# Designing a minibinder against a bacterial MarR family transcriptional regulator

Target sequence: MDKLSPWELWTLNFEFSMAVMAEVEPEVRALGLEMKEFFLLGKLDDHPYPAELARVLITPKPSITFMVKRMEAAGFVQRETEAGDLRRFRLTLTRSGRKAMEAARAILDDAFGRRLARISAGERAELARLLTRLMGERARPR

Starting binder: MKRKYKNVKVKFIDDFDDLSDEDLKKLAEDLKYVIENYADDSEVRWLIWQAVIDRNPDGSVTFDFASEYEPFLKRIIRKYLKKR

Backbone model:
């Protein structure tokens, strides 16, 4: 087999990811979440500020603010002012937000796990190693 | 599974400083057409990923775009409107 071009490999990667997301989307939506909102909730513990969420989700800050307002209205997220700076707020998951996020994660784990079952444990370890190398050394989320 | 957005509404999250209200309405109409007709194309899937999505009780779907994406939105419109 001749070597795959970067475009062909990108296309495989993108289509695989989109297929998995399309499979789980109806069940995640039944929890009250669009997929991007699920990913936002999953990042919240480590990145409780809108600017940090924008960076890690590669999403404009106005869009993050808009999604946060929707998640607050749904009762999944709350904002708290920081002690010592009333102009800064911290985002936290509510109890129901954490339950929804964890249920959505379980749905994704199940769907992705079924696809991973098509390859051996050794192949999964190699995939993880290769993806880690492709990401390279990451800037710390400080 | 087949997606499809058959009743699309497009809105904008913030101000597009260089566009009039008439220009924004045109942009929204063009994006609606692209999403409704080309949602399976990779580049349009990427466009859809950039939106904040709200699924309405009447079955319509609203896609909200931030102004930061204006150059990308215009590029998509140019590409897909030539296919009309």

All structures and binding outcomes here are computed predictions, and none has been checked by experiment.

## Variant 1

Q: What does glutamine in place of the binder's Asp64 do?

A: It is predicted to strengthen binding. Both side chains lie against the target's Phe66, so a neutral amide may suit that ring better than a negative charge. The binder's Asp54 stops packing on target Arg70. This variant becomes the parent, the best design so far, on which further changes are made.

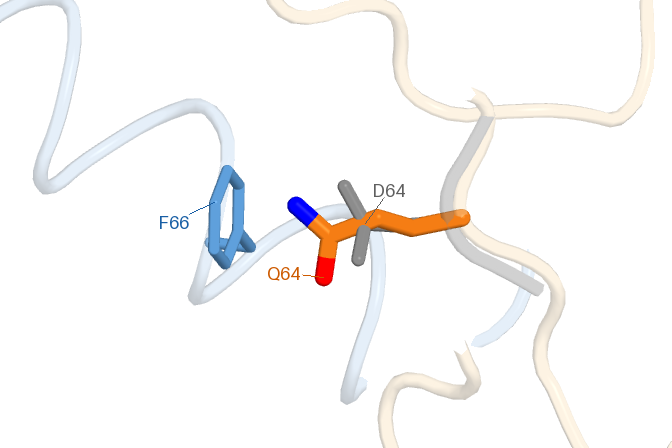
Glutamine in place of Asp64 beside target Phe66, with the old side chain gray, the new one orange and target residues blue. In every panel, a dashed line is a polar contact in that particular model; the description keeps to bonds found in a majority of the models.

## Variant 2

Q: What follows from methionine in place of Trp46 and asparagine in place of Val52?

A: Predicted affinity rises, and both changes are kept. Met46 touches the target's Phe14, as tryptophan did. In the binder's second strand, Val52 packed against target Ser63, Phe66 and Met67. Asparagine gives up Met67 but hydrogen-bonds to Ser63, including its backbone. The binder's Gln50 also gains a backbone hydrogen bond with target Lys36. These bonds may explain the gain, though neither change is tested alone.

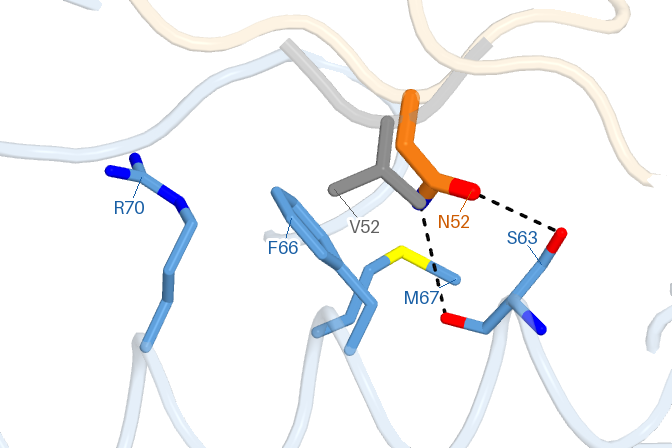
Asparagine in place of Val52, with target Ser63, Phe66, Met67 and Arg70.

## Variant 3

Q: How does phenylalanine in place of Asn52 fare?

A: It ranks far worse, and Asn52 stays. No reliable bound arrangement emerges. Phenylalanine cannot reproduce asparagine's side-chain hydrogen bonding to the target's Ser63, and its rigid ring may fit this site poorly.

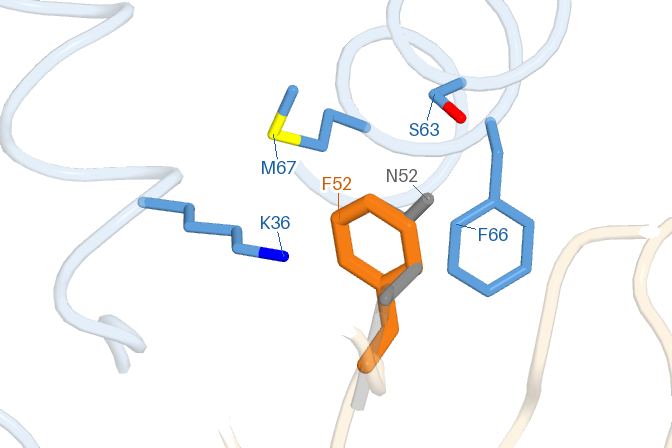
Phenylalanine in place of Asn52, with target Lys36, Ser63, Phe66 and Met67.

## Variant 4

Q: What happens with phenylalanine in place of Trp49, in the binder's second helix?

A: Predicted binding is about the same, so the parent stands. The smaller ring loses the target's Met35 but still meets Met21, Lys36 and Phe39, and the backbone hydrogen bond with Lys36 survives. Either aromatic seems to cover this largely hydrophobic patch.

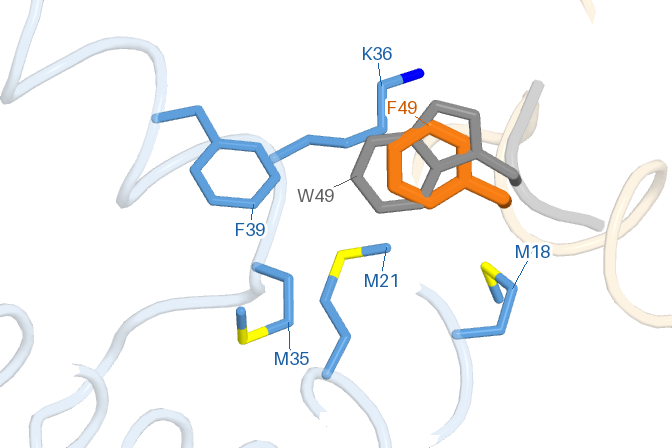
Phenylalanine in place of Trp49, with target Met18, Met21, Met35, Lys36 and Phe39.

## Variant 5

Q: What about serine in place of Arg45, with lysine in place of Asp54?

A: The pair is predicted to weaken binding and is dropped. Arg45 only grazed the target's Phe14, Glu15 and Met18, and serine grazes just Met18. Asp54 packed on target Phe66 and formed a salt bridge with Arg70, whereas lysine merely brushes Phe66. The lost bridge is a plausible cause, but serine may contribute.

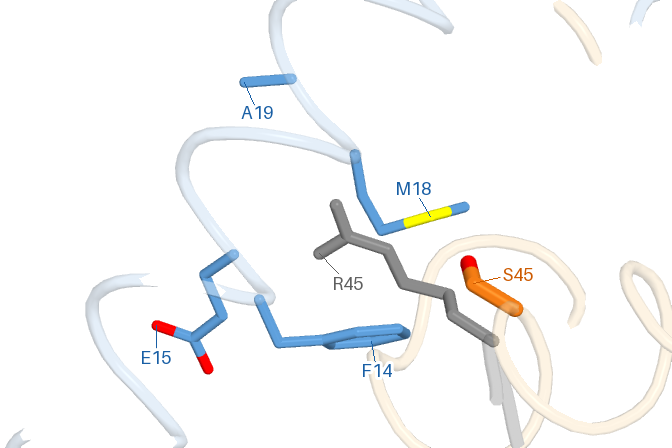
Serine in place of Arg45, with target Phe14, Glu15, Met18 and Ala19.

## Variant 6

Q: What does leucine in place of Glu68 do in the binder's third helix?

A: Predicted affinity falls, so glutamate remains. Both residues rest against Pro60 in a target loop, and the contacts do not explain the difference.

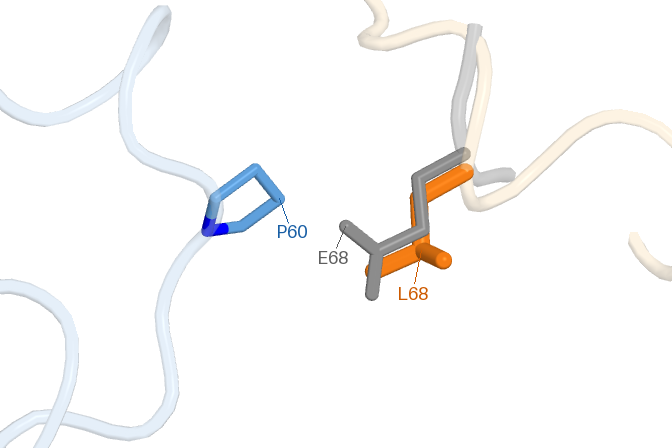
Leucine in place of Glu68, beside target Pro60.

## Variant 7

Q: How does histidine in place of Gln64 compare?

A: It is predicted to improve binding and joins the parent. The partner of this third-strand position is still the target's Phe66. Histidine's flat ring may pack against that aromatic side chain better than glutamine or aspartate does.

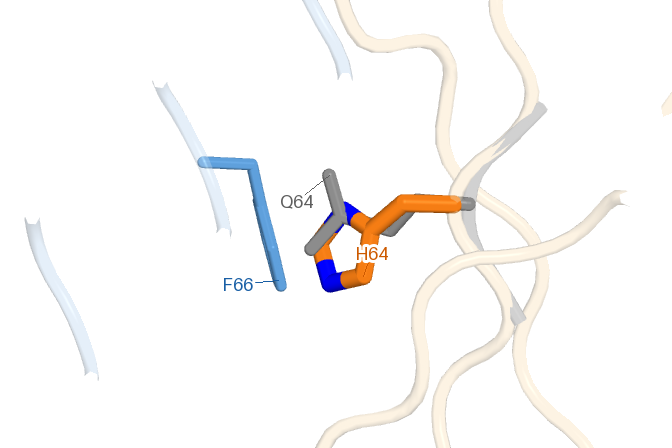
Histidine in place of Gln64, beside target Phe66.

## Variant 8

Q: What is the effect of glutamate in place of the binder's Asp15?

A: The ranking holds about level, and Asp15 stays. The change preserves the charge at a loop position where neither residue consistently reaches the target.

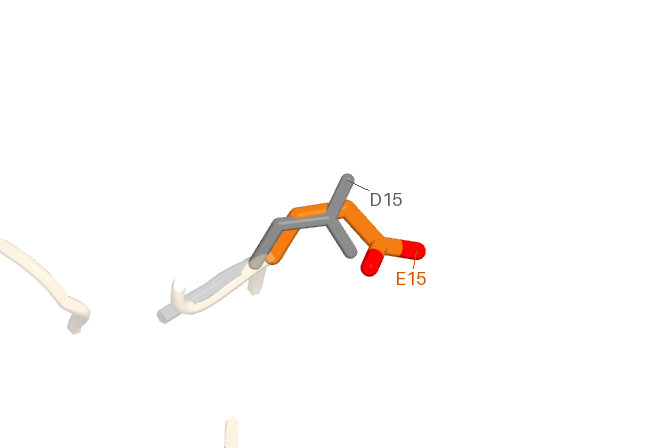
Glutamate in place of Asp15, with no target residue near enough to draw.

## Variant 9

Q: What comes of tyrosine in place of Met46 and phenylalanine in place of Arg55?

A: Together they are predicted to impair binding, and neither is kept. Met46 packed against the target's Trp10 and Phe14, while tyrosine finds no lasting contact. Phe55 still touches target Arg29 and removes a nearby like charge, but forfeits arginine's salt bridges to Glu25 and Glu34. Either loss could account for the result.

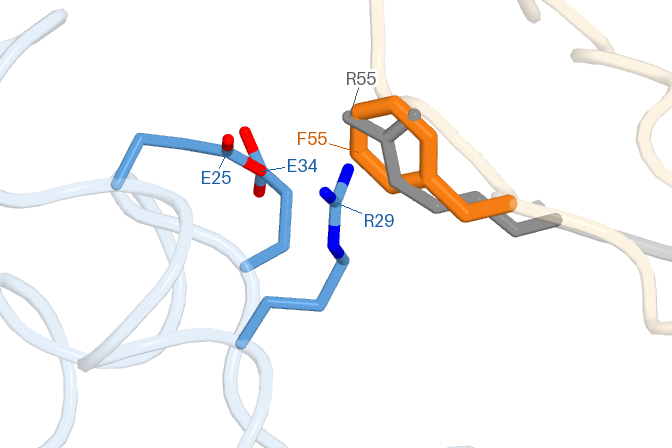
Phenylalanine in place of Arg55, with target Glu25, Arg29 and Glu34.

## Variant 10

Q: How does aspartate in place of Ile53 fare?

A: It ranks far worse, with no trustworthy model of the complex, and Ile53 remains. Isoleucine lay against the target's Glu34. Aspartate would put one negative charge near another, and might also destabilize the binder's strand.

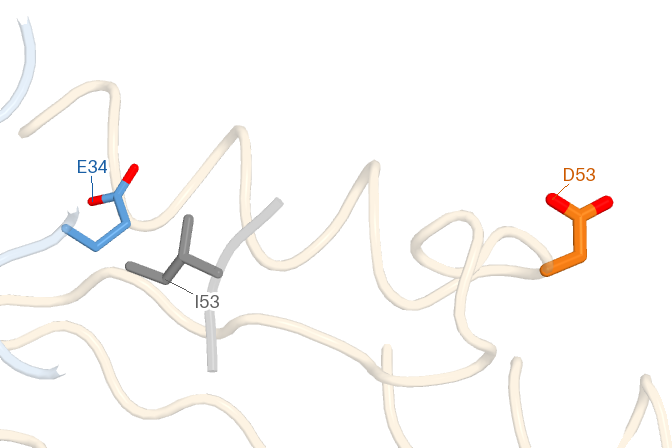
Aspartate in place of Ile53, laid onto the parent's pose beside target Glu34.

## Variant 11

Q: What happens with asparagine in place of Asp14 and glutamate in place of Asn52?

A: Predicted affinity hardly moves, so the parent is retained. Binder position 14 touches the target's Pro62 either way. Glu52 trades the hydrogen bond to target Ser63 for a salt bridge with Lys36, and adds Met67 to its packing on Ser63 and Phe66. Elsewhere, the binder's Ile13 reaches Phe66, Ile53 gains a backbone hydrogen bond with Arg70, and Met46 loses Trp10. Gains and losses may cancel.

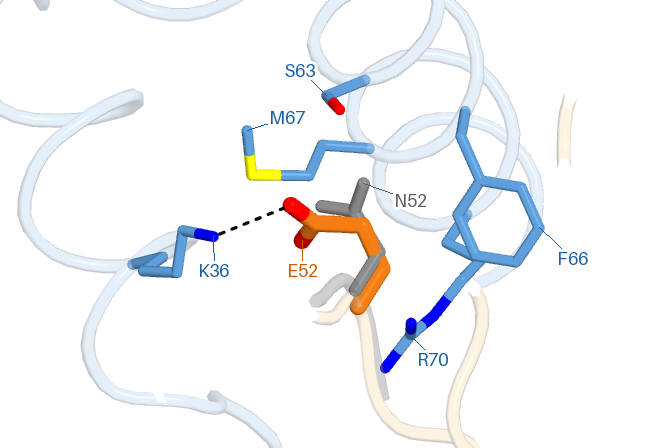
Glutamate in place of Asn52, with target Lys36, Ser63, Phe66, Met67 and Arg70.

## Variant 12

Q: What does phenylalanine in place of Met46 do?

A: It ranks about the same, and methionine stays. The ring keeps the target's Phe14 but loses Trp10, suggesting that the Trp10 contact is dispensable.

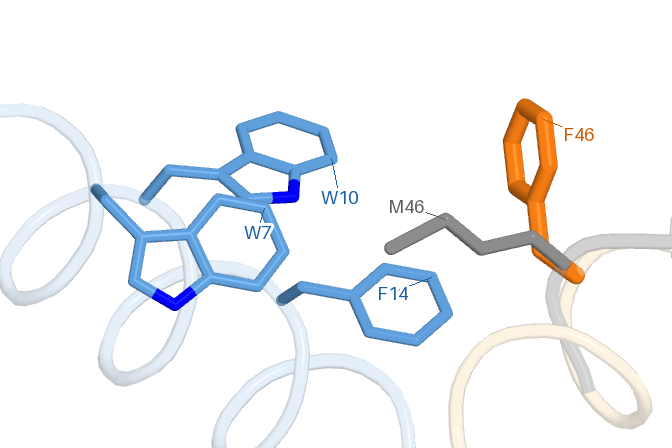
Phenylalanine in place of Met46, with target Trp7, Trp10 and Phe14.

## Variant 13

Q: What about leucine in place of Ile13, in a binder loop?

A: This change is predicted to strengthen binding and is carried forward. Isoleucine touched the target's Pro62 and Ser63; leucine, which branches farther from the backbone, also reaches Phe66. The binder's Asp54 packs on Phe66 too, while Met46 loses target Trp10. Fuller coverage of Phe66 may be the benefit.

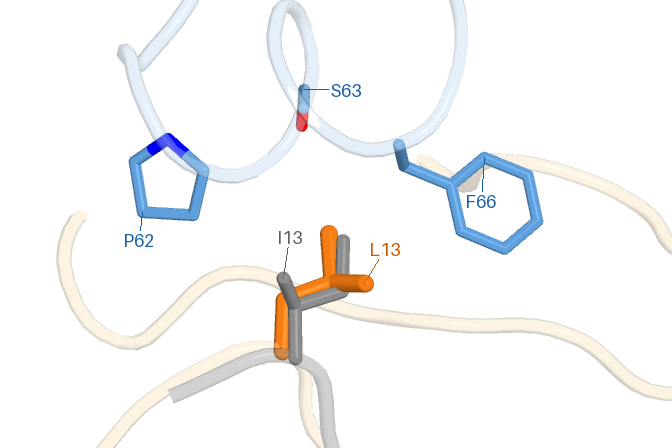
Leucine in place of Ile13, with target Pro62, Ser63 and Phe66.

## Variant 14

Q: What follows from arginine in place of Asn52 and valine in place of Ile53?

A: Predicted affinity falls sharply, and both are discarded. Arg52 packs more widely, adding the target's Lys36 and Met67, but loses the Ser63 hydrogen bond and brings positive charge near Lys36. The backbone hydrogen bonds from binder Gln50 and Ala51 to Lys36 disappear, although Met46 regains target Trp10. Valine, like isoleucine, only skims target Glu34, Phe66 and Arg70. Charge repulsion is therefore the likelier cause, though it is not isolated.

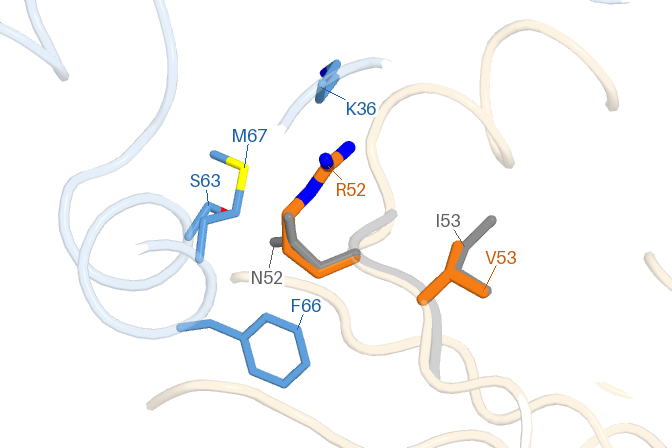
Arginine in place of Asn52 and valine in place of Ile53, with target Lys36, Ser63, Phe66 and Met67.

## Variant 15

Q: How do tryptophan in place of Asn52 and methionine in place of Glu68 fare?

A: The variant ranks far worse and is set aside. Its placement on the target is too uncertain to show what replaces the parent's contacts with Ser63, Phe66 and Pro60. The changes echo phenylalanine at 52 and leucine at 68, each unfavorable alone, so both may contribute.

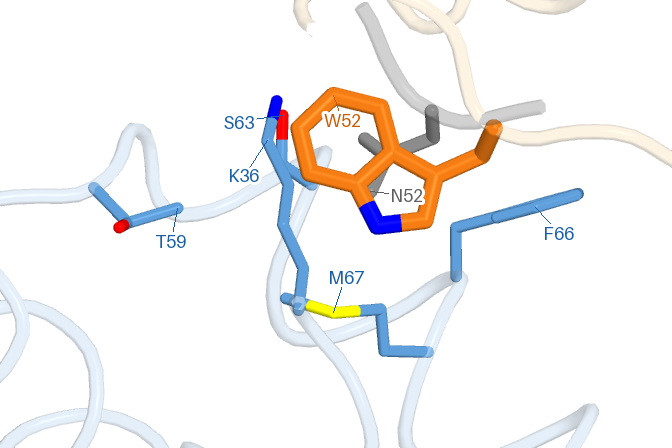
Tryptophan in place of Asn52, with target Lys36, Thr59, Ser63, Phe66 and Met67.

## Variant 16

Q: What does alanine in place of Tyr80 do?

A: Predicted binding is essentially unchanged, and Tyr80 stays. Neither residue at this third-helix position makes a persistent target contact. The binder's Arg3 comes near the like-charged target Arg29, at no evident cost.

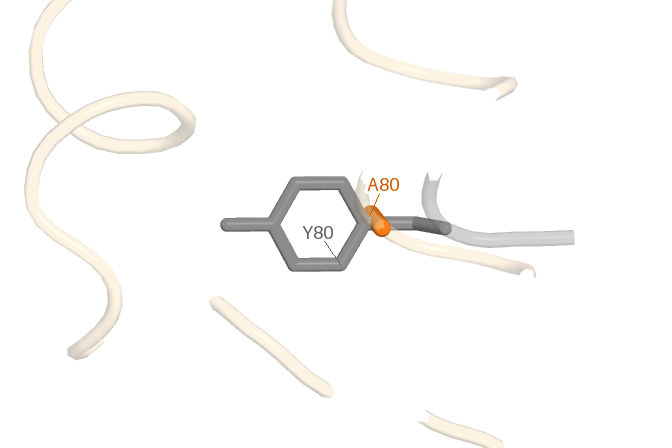
Alanine in place of Tyr80, with no target residue near enough to draw.

## The best design and what the target wants

Variant 13 is the best overall, carrying Leu13, Met46, Asn52 and His64. It ranks far better than the start, and its interface is predicted with confidence.

Final binder: MKRKYKNVKVKFLDDFDDLSDEDLKKLAEDLKYVIENYADDSEVRMLIWQANIDRNPDGSVTFHFASEYEPFLKRIIRKYLKKR

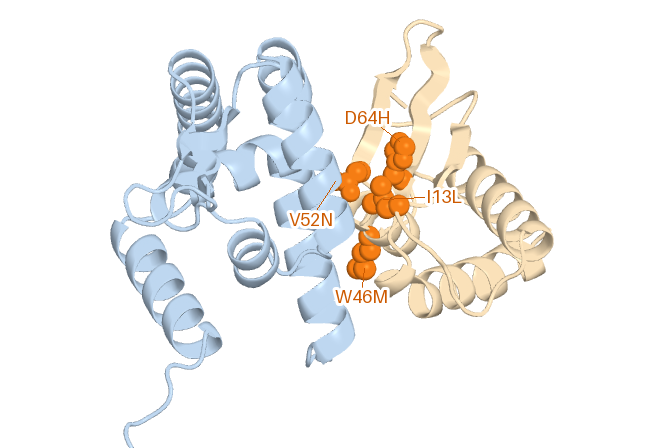
The final complex, with the target pale blue, the binder pale orange and side chains that differ from the start as orange spheres.

The predictions favor surrounding the target's Phe66, with leucine at binder position 13, histidine at 64 and a compact hydrogen-bonding residue at 52 that also engages Ser63. Glutamate appears tolerated at 52, at least alongside Asn14.

Along the binder's second helix, they favor methionine or phenylalanine at 46 against target Phe14, and an aromatic at 49 against Met21, Lys36 and Phe39. The backbone of binder residues 49 to 51 hydrogen-bonds with Lys36.

Complementary charges also seem worth keeping: binder Asp54 with target Arg70, and binder Arg55 with target Glu25 and Glu34, although each was changed only in a pair. Binder Ala66, Glu68 and Tyr69 cover target Pro60, while positions 15 and 80 appear to matter little.

The predictions argue against large aromatics at binder position 52, probably positive charge there too, aspartate at 53 and leucine at 68.